User: The target is a bacterial putative transcriptional regulator: MEAVREPAPVAKPARGSKKSRARSRSGIEPNNVRKLRQEAMMSKAELARRAGVSPLTIDRVEAGCPCRMDTKRKILEALGLKPSARAEVWPDIDAQS

The starting antibody Fv, numbered sequentially along each chain: VH: EVQLVQSGAEVKKPGESLRISCKGSGYNNNNYYSEWVRQMPGKGLEWMGDISLEVSFKNYSPSFQGHVTISADKSISTAYLQWSSLKASDTAMYYCARTERPRNSHAEYWGQGTLVTVSS VL: DIVMTQTPLSLPVTPGEPASISCKSSQSLFDDFLGKDSLTWYLQKPGQSPQLLIYWASNRASGVPDRFSGSGSGTDFTLKISRVEAEDVGVYYCQNEYKRRQTFGQGTKLEIK

This is the structural model for those sequences.
């Protein structure tokens, strides 16, 4: 009998929706999005709605996946933070520019 | 319409504590910054610091770091400026100001000012 | 911190004549992340709170007459009043936001001759 039934999680789905901006897969972008969201008593779904992004985008960002500057602007505003406070969320953001 | 109402004028002695307030109305959420600006008699405007009401992140001007405390109570849309020990040089008009949105680098709304007089 | 320098500090003007105020910063105020120059102009009329005139260097705030215009970029900014009126009397301040801090210029007192 069998086996474990599990599809390969490595399926490379049609990645066209986000891939035009992706860098090398080696990038990790530490941030405080989860901490700040929780301090503001927001669910991931609420933050996603405020920012105009998917909840999956919030999951990925909180896990340290890099995101585009446009996504960073949306998340900053949804957290109630000025663009000038961006280093409070992404500590290395201005070192990379 | 957003309105900012500050607490009334204060007359204090050196060494006393003080907290002044800035209550906003007309906002539907806490998604903005509140700022404090000092104007000493006959002088220009000085930015003291700001706070995000949503996440309570603060920044202070170096000139005021450690001398004042900025805080907020988002449940009543109110920001505070506080001294633990006033000095005569704290005599000034204090304005609160707020952005309409967090991304604005500029303050659209200003309170009426709170005159603080510190004298022996 | 950024130093903001306004000139002139005192500006007597005949009504109906133009006025021009310069604001220079010690560093560029262009924020690549925001895509704008973080330079604001305020007017404080006698006995009043400051009021917003111009934001992001050149955008007029709501209700500000079109005789007010802002221009410039980077480190050099100008506020112009095409035709000064008596109600324009007061102190004009430029202000920047750089990183997490803000700085006002010294102010320009505009008064009627």
């Amino acid at each position: 009998m069998e086996a474990v039934r599990e599809p390969a999680p490595v399926a490379k789905p049609a990645r066209g929706s986000k891939k035009s901006r992706a860098r090398s897969r080696s990038g990790i972008e530490p941030n405080n999005v989860r901490k700040l969201r929780q301090e503001a008593m927001m669910s991931k779904a609420e933050l996603a709605r405020r920012a105009g992004v998917s909840p999956l985008t919030i999951d990925r960002v909180e896990a340290g996946c890099p995101c585009r500057m446009d996504t960073k602007r949306k998340i900053l505003e949804a957290l109630g933070l000025k663009p000038s406070a961006r280093a409070e969320v992404w500590p290395d953001i201005d070192a990379q520019s | 319409e957003v309105q900012l109402v500050q607490s009334g004028a204060e007359v204090k002695k050196p060494g006393e504590s003080l907290r002044i307030s800035c209550k906003g109305s007309g906002y539907n959420n806490n998604n903005y910054y509140s700022e404090w600006v000092r104007q000493m008699p006959g002088k220009g405007l000085e930015w003291m610091g700001d706070i995000s009401l949503e996440v309570s992140f603060k920044n202070y001007s170096p000139s005021f770091q450690g001398h004042v405390t900025i805080s907020a109570d988002k449940s009543i849309s109110t920001a505070y400026l506080q001294w633990s020990s006033l000095k005569a040089s704290d005599t000034a008009m204090y304005y609160c100001a707020r952005t309409e949105r967090p991304r604005n680098s500029h303050a659209e709304y200003w309170g009426q000012g709170t005159l603080v007089t510190v004298s022996s | 911190d950024i130093v903001m320098t306004q000139t002139p500090l005192s500006l007597p003007v005949t009504p109906g004549e133009p006025a021009s105020i310069s604001c220079k910063s010690s560093q560029s105020l262009f924020d690549d992340f925001l895509g704008k120059d973080s330079l604001t102009w305020y007017l404080q009329k006698p006995g009043q709170s400051p009021q917003l005139l111009i934001y992001w260097a050149s955008n007029r705030a709501s209700g500000v007459p079109d005789r007010f215009s802002g221009s410039g970029s980077g480190t050099d900014f100008t506020l112009k009043i095409s035709r000064v009126e008596a109600e324009d009397v007061g102190v004009y301040y430029c202000q920047n936001e750089y990183k997490r801090r803000q700085t006002f210029g010294q102010g320009t007192k505009l008064e009627i001759k």

Every structure and binding effect discussed here is a computed prediction rather than a measurement.

In the first trial, does light E97D weaken the interaction with the target?

Expert: No, the predicted interaction is essentially unaffected. In CDR-L3, E97 only grazes target S84, while the shorter aspartate hydrogen-bonds to it and forms a salt bridge with target K82. These contacts bring no clear gain, so the parent sequence stays.

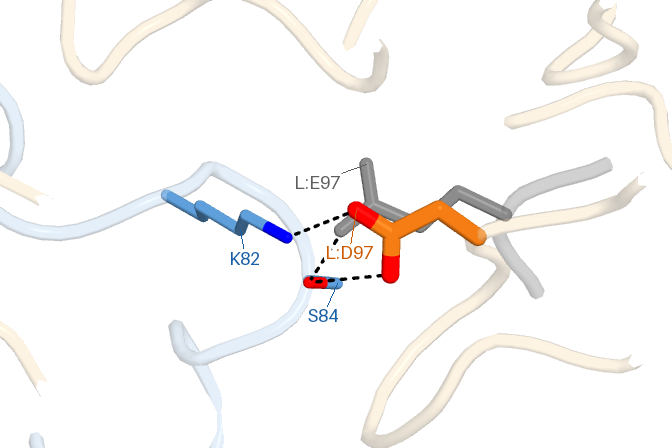
Light E97D near target K82 and S84, with the old side chain gray, the new one orange and target residues blue. These views use one predicted model apiece and draw its polar contacts as dashes; the text follows the consensus of the predictions, so the two can differ.

User: Where does heavy R103K + light F33E land relative to the parent sequence?

Expert: Far below it, with no reliable binding pose predicted. Heavy R103 in CDR-H3 normally forms a salt bridge with target E77. Light F33 in CDR-L1 nestles among target M69, K72, R73, L76, P83, R86 and I93. Lysine keeps its position positive, whereas glutamate puts charge into a partly hydrophobic pocket, making it the likelier culprit.

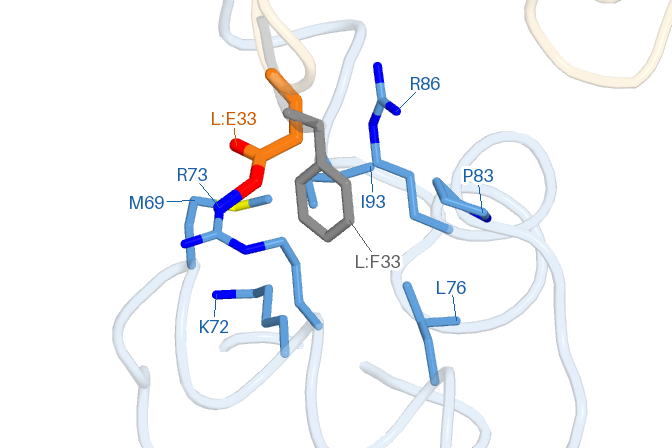
Light F33E among target M69, R73, L76, P83, R86 and I93.

User: Could light F33R + R100M weaken the interaction?

Expert: Yes, it likely weakens it severely, and no dependable pose emerges. Arginine replaces the ring beside positive target K72, R73 and R86, while methionine cannot keep the salt bridge from light R100, in CDR-L3, to target E88. Either could hurt.

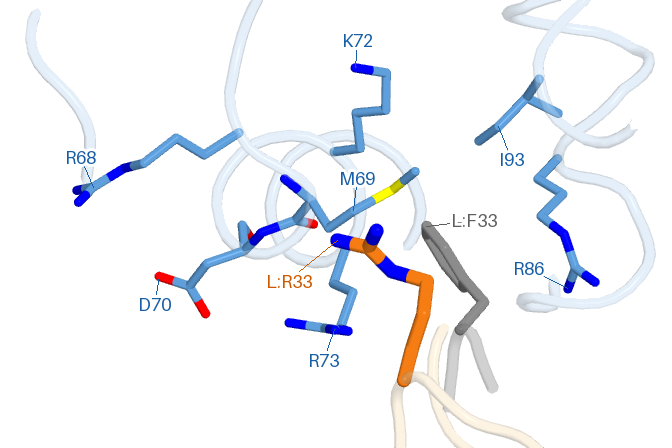
Light F33R, overlaid on the parent pose, near target M69, K72, R73 and R86.

User: Up, down, or flat: binding after light D31E?

Expert: Flat, as predicted. Both acids form a salt bridge from CDR-L1 to target R86, suggesting that charge matters more here than length. The change is not kept.

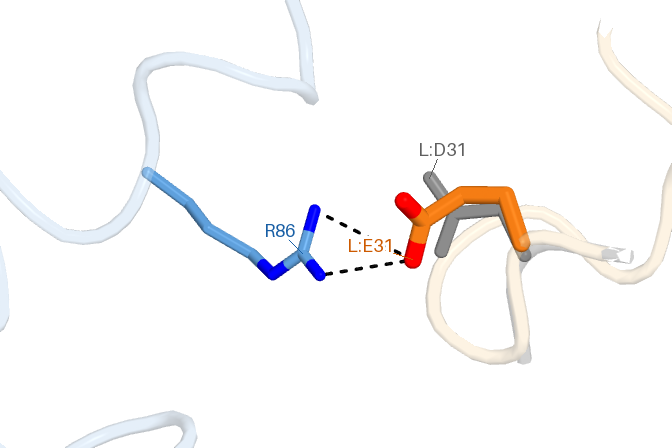
Light D31E beside target R86.

User: Does heavy N31R + heavy Y33F + light F33R weaken the interaction?

Expert: Yes, the predicted loss is large, again without a trustworthy pose. In the parent's CDR-H1, N31 hydrogen-bonds to the backbone of target G80, and Y33 lies against target L81 and K82. The effects cannot be separated, but every collapse so far puts a charge at light 33.

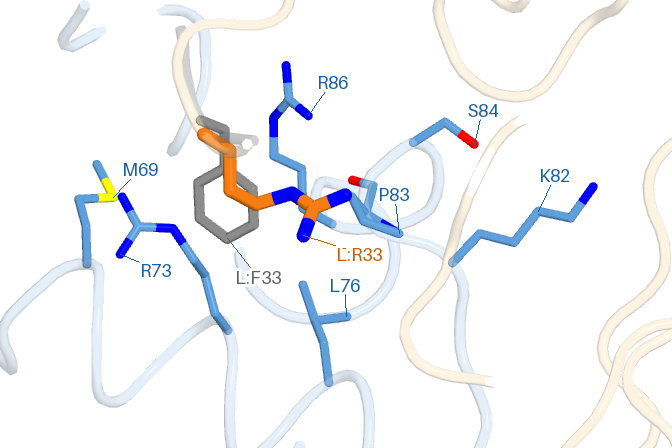
Light F33R, overlaid on the parent pose, near target M69, R73, L76 and R86.

User: Where does heavy E54D land?

Expert: On par with the parent in the predictions, so it is left out. This CDR-H2 residue keeps its salt bridge with target R50 and loses contact with target M42, which appears dispensable.

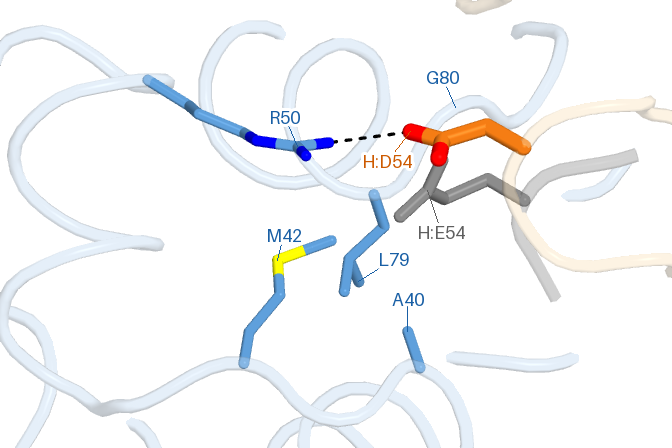
Heavy E54D near target M42 and R50.

User: Could light F33Y + K99R weaken the interaction?

Expert: Yes, it likely does. Tyrosine keeps most of the pocket contacts but loses target K72. In CDR-L3, K99 only brushes target S84; arginine gains a backbone hydrogen bond there and a salt bridge with target D94, but approaches positive target R86. That repulsion, or a hydroxyl in the pocket, may explain the drop.

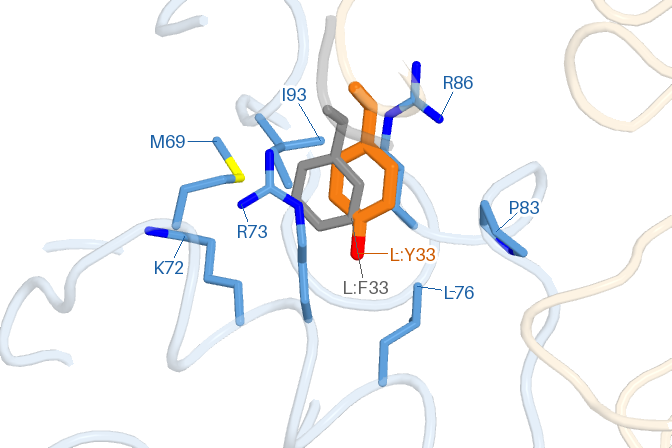
Light F33Y among target M69, K72, R73, L76, P83 and I93.

User: Up, down, or flat after heavy Y33F + light F33W + light Q102K?

Expert: Predicted binding goes down. Heavy F33 keeps tyrosine's contacts and adds target G80, but the bulky tryptophan loses target M69 and P83. Light Q102 in CDR-L3 only skims target K82, and lysine there brings like charges together. The salt bridge from heavy E35 to K82 also disappears. Poor pocket fit and repulsion could both contribute.

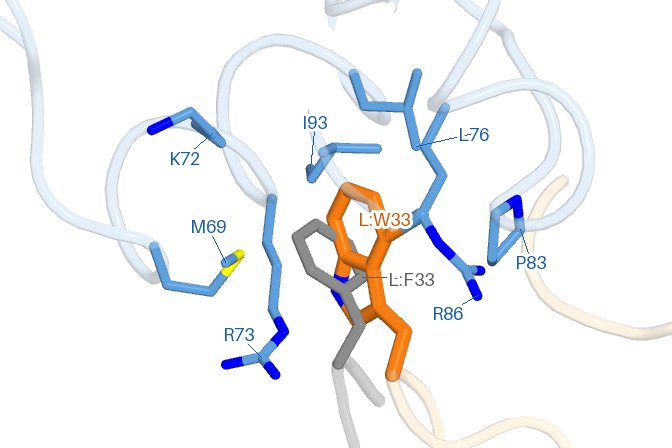
Light F33W among target M69, R73, L76, P83 and R86.

User: Does light F33H weaken the interaction?

Expert: Yes, the modelled interaction weakens. Histidine retains target M69, R86 and I93, but loses K72, L76, P83 and the contact with R73, including its backbone hydrogen bond. This lone change shows that the position matters: the pocket seems to prefer a nonpolar ring of phenylalanine's size.

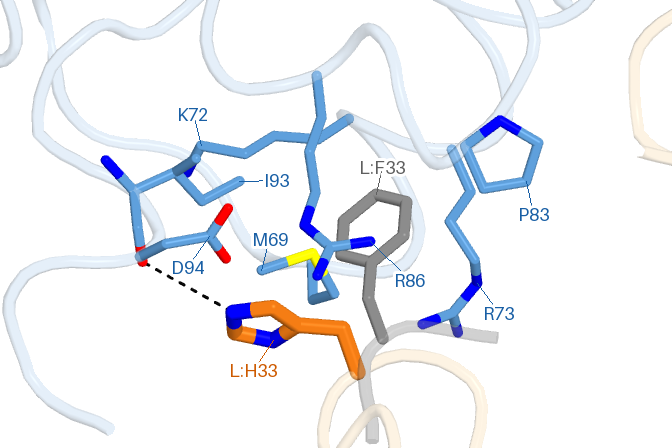
Light F33H near target M69, R73, P83, R86 and I93.

User: Where does heavy Y33K + light L34A + light K99S land?

Expert: Below the parent in predicted binding. Lysine at heavy 33 loses target L81 and leaves a positive side chain against target K82, and heavy P102 loses L81 too. Light A34 in CDR-L1 still touches target P83, and serine grazes target S84 as K99 does. That makes the heavy change the main suspect.

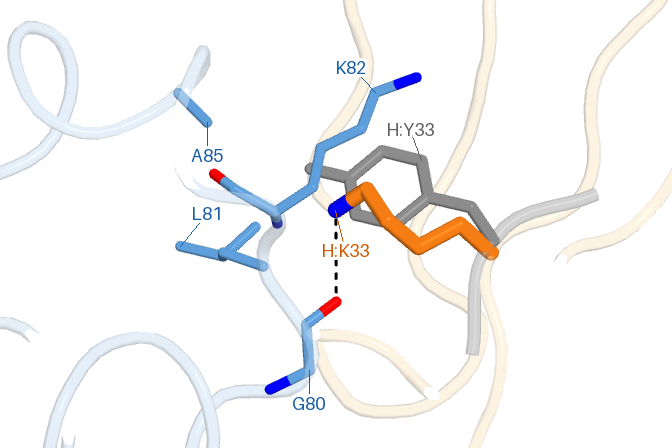
Heavy Y33K near target L81 and K82.

User: Could heavy S105Q weaken the interaction?

Expert: Unlikely; it is predicted to strengthen it. Serine at this CDR-H3 position has no lasting target contact. Glutamine lies along the target's K82, P83 and S84 loop, with backbone hydrogen bonds involving K82 and S84. Its greater reach and polar amide probably suit that exposed backbone. This variant becomes the parent sequence.

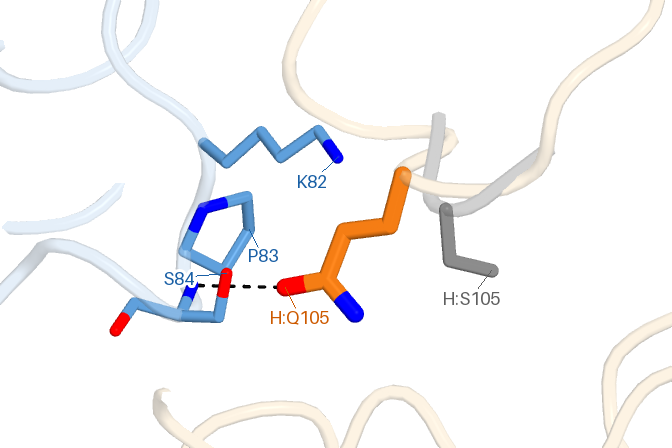
Heavy S105Q beside target K82, P83 and S84.

User: Up, down, or flat after heavy R103Y + light K99S?

Expert: The prediction is down, and the pose shifts. Tyrosine touches target R73 and E77 but loses arginine's backbone hydrogen bond to E77 and offers that acid no positive charge. Serine gives up the backbone hydrogen bond to target S84 and the contact with target D94 that K99 makes in this parent. Either loss could matter.

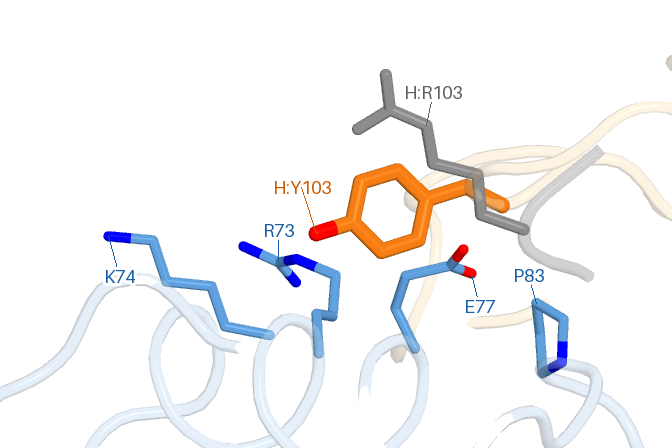
Heavy R103Y near target R73 and E77.

User: Does heavy E54W + heavy Q105I + light L34F weaken the interaction?

Expert: Yes, sharply, according to the prediction. Tryptophan trades the target R50 salt bridge for contact with target A40 and L79. Isoleucine keeps only target P83, losing glutamine's hydrogen bonds. Light F34 touches P83 and adds target R73, while neighbouring light F33 loses P83, perhaps through crowding. Removing the helpful glutamine probably explains part of the fall.

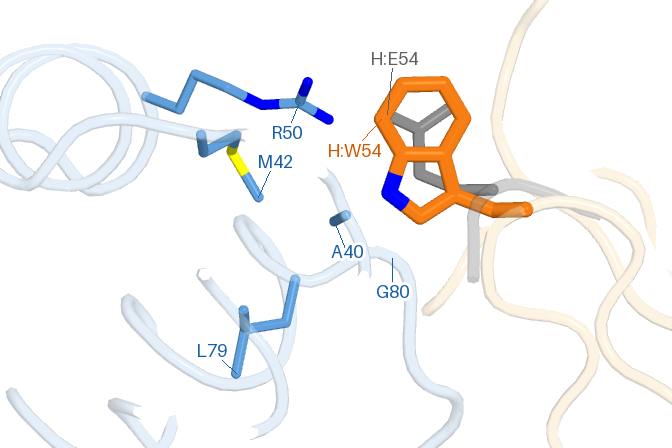
Heavy E54W near target A40, R50 and L79.

User: Where does heavy F57L + light K99S land?

Expert: On par in predicted binding, so the parent stays. Leucine in CDR-H2 touches target L81 and E88 just as phenylalanine does, suggesting the ring is unnecessary. Serine again loses the S84 bond and D94 contact. Unless leucine compensates, it is tolerated, which points toward R103Y in the earlier pairing.

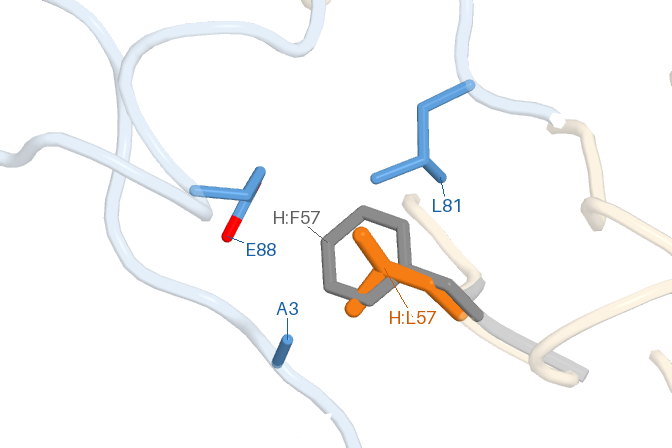
Heavy F57L near target L81 and E88, with the old binder overlaid on the new pose.

User: Could heavy E54L + F57L + R101N weaken the interaction?

Expert: Unlikely; the modelled interaction strengthens, and this becomes the parent sequence. Heavy L54 exchanges the target R50 salt bridge for nonpolar contact with target A40 and L79. Heavy L57 keeps target L81 and E88, and neighbouring V55 gains target L36. In CDR-H3, N101 replaces a salt bridge to target E77 with a hydrogen bond. Better hydrophobic packing is a plausible cause, but no change is isolated, and tryptophan reaches the same patch in a much poorer variant.

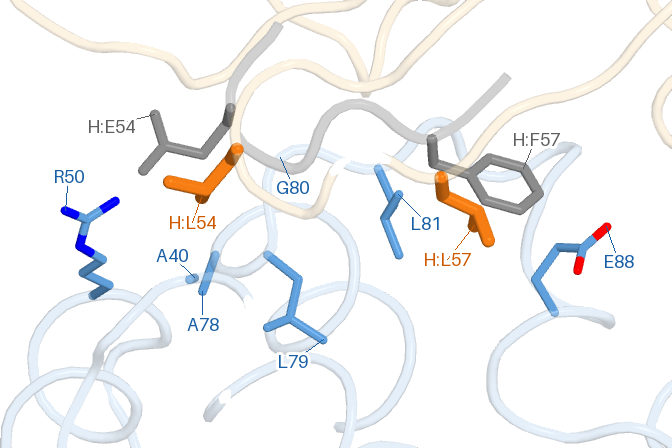
Heavy E54L + F57L near target A40, R50, L79, L81 and E88.

User: Up, down, or flat after heavy S56L + T99S + N104I?

Expert: Flat in the prediction, so none is kept. Leucine in CDR-H2 gains only a glancing contact with target E39. In CDR-H3, serine loses threonine's faint touch on target K82, and neither residue at 104 engages the target steadily. These positions appear peripheral.

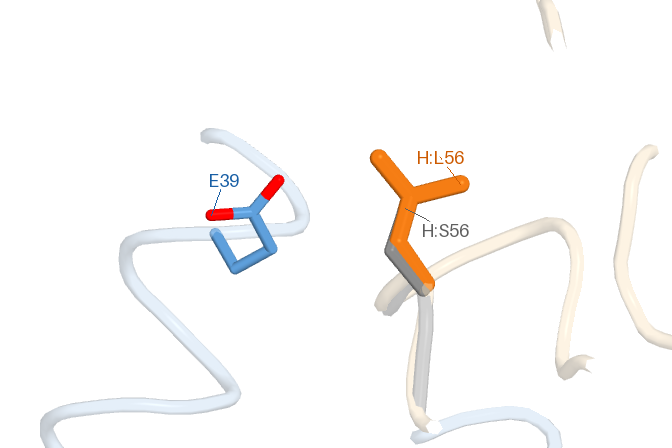
Heavy S56L near target E39, with the old binder overlaid on the new pose.

User: Does light L34V + D37E weaken the interaction?

Expert: No, the predicted interaction tightens, and both changes are kept. Valine touches target P83 as leucine does, and neither acid at position 37 in CDR-L1 makes lasting target contact. Light R100 gains a backbone-to-backbone hydrogen bond with target S84, hinting at a loop adjustment, but the changed residues' own contacts do not explain the gain.

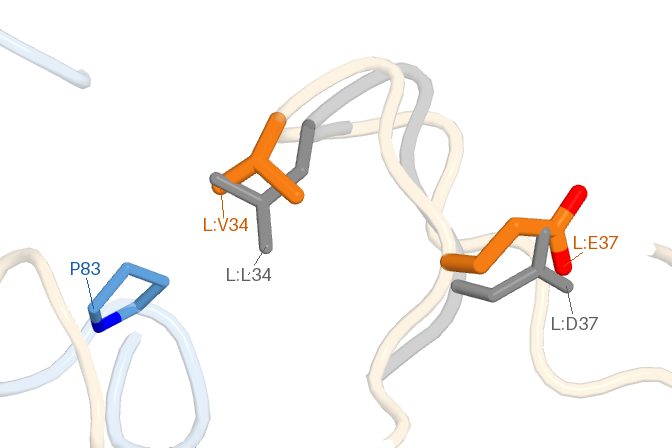
Light L34V + D37E near target P83.

User: Which design is best overall, and what does this target want?

Expert: The best carries heavy E54L + F57L + R101N + S105Q and light L34V + D37E. It is predicted to bind far better than the start, with a confidently modelled interface: VH: EVQLVQSGAEVKKPGESLRISCKGSGYNNNNYYSEWVRQMPGKGLEWMGDISLLVSLKNYSPSFQGHVTISADKSISTAYLQWSSLKASDTAMYYCARTENPRNQHAEYWGQGTLVTVSS VL: DIVMTQTPLSLPVTPGEPASISCKSSQSLFDDFVGKESLTWYLQKPGQSPQLLIYWASNRASGVPDRFSGSGSGTDFTLKISRVEAEDVGVYYCQNEYKRRQTFGQGTKLEIK

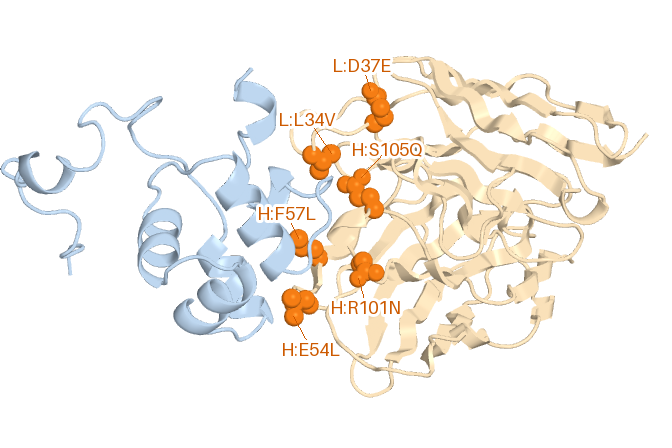
The final complex, with the target pale blue, the binder pale orange and side chains that differ from the start as orange spheres.

The predictions favor phenylalanine at light 33, filling the pocket around target M69, L76, P83 and I93, and glutamine at heavy 105, hydrogen-bonding along the target's K82 to S84 loop. Target K82 is best met by the acids at heavy 35, heavy 50 and light 97, with tyrosine at heavy 33 alongside. The favored design also pairs light D31 with target R86, light R100 with target E88 and heavy R103 with target E77.

With less certainty, since the changes come in groups, the predictions favor medium-sized aliphatic residues at heavy 54 and 57, covering target L36, A40, L79 and L81, and valine at light 34 against target P83. They argue against charged, polar or larger replacements at light 33, added positive charge beside target K82, and losing the hydrogen bonds at heavy 105.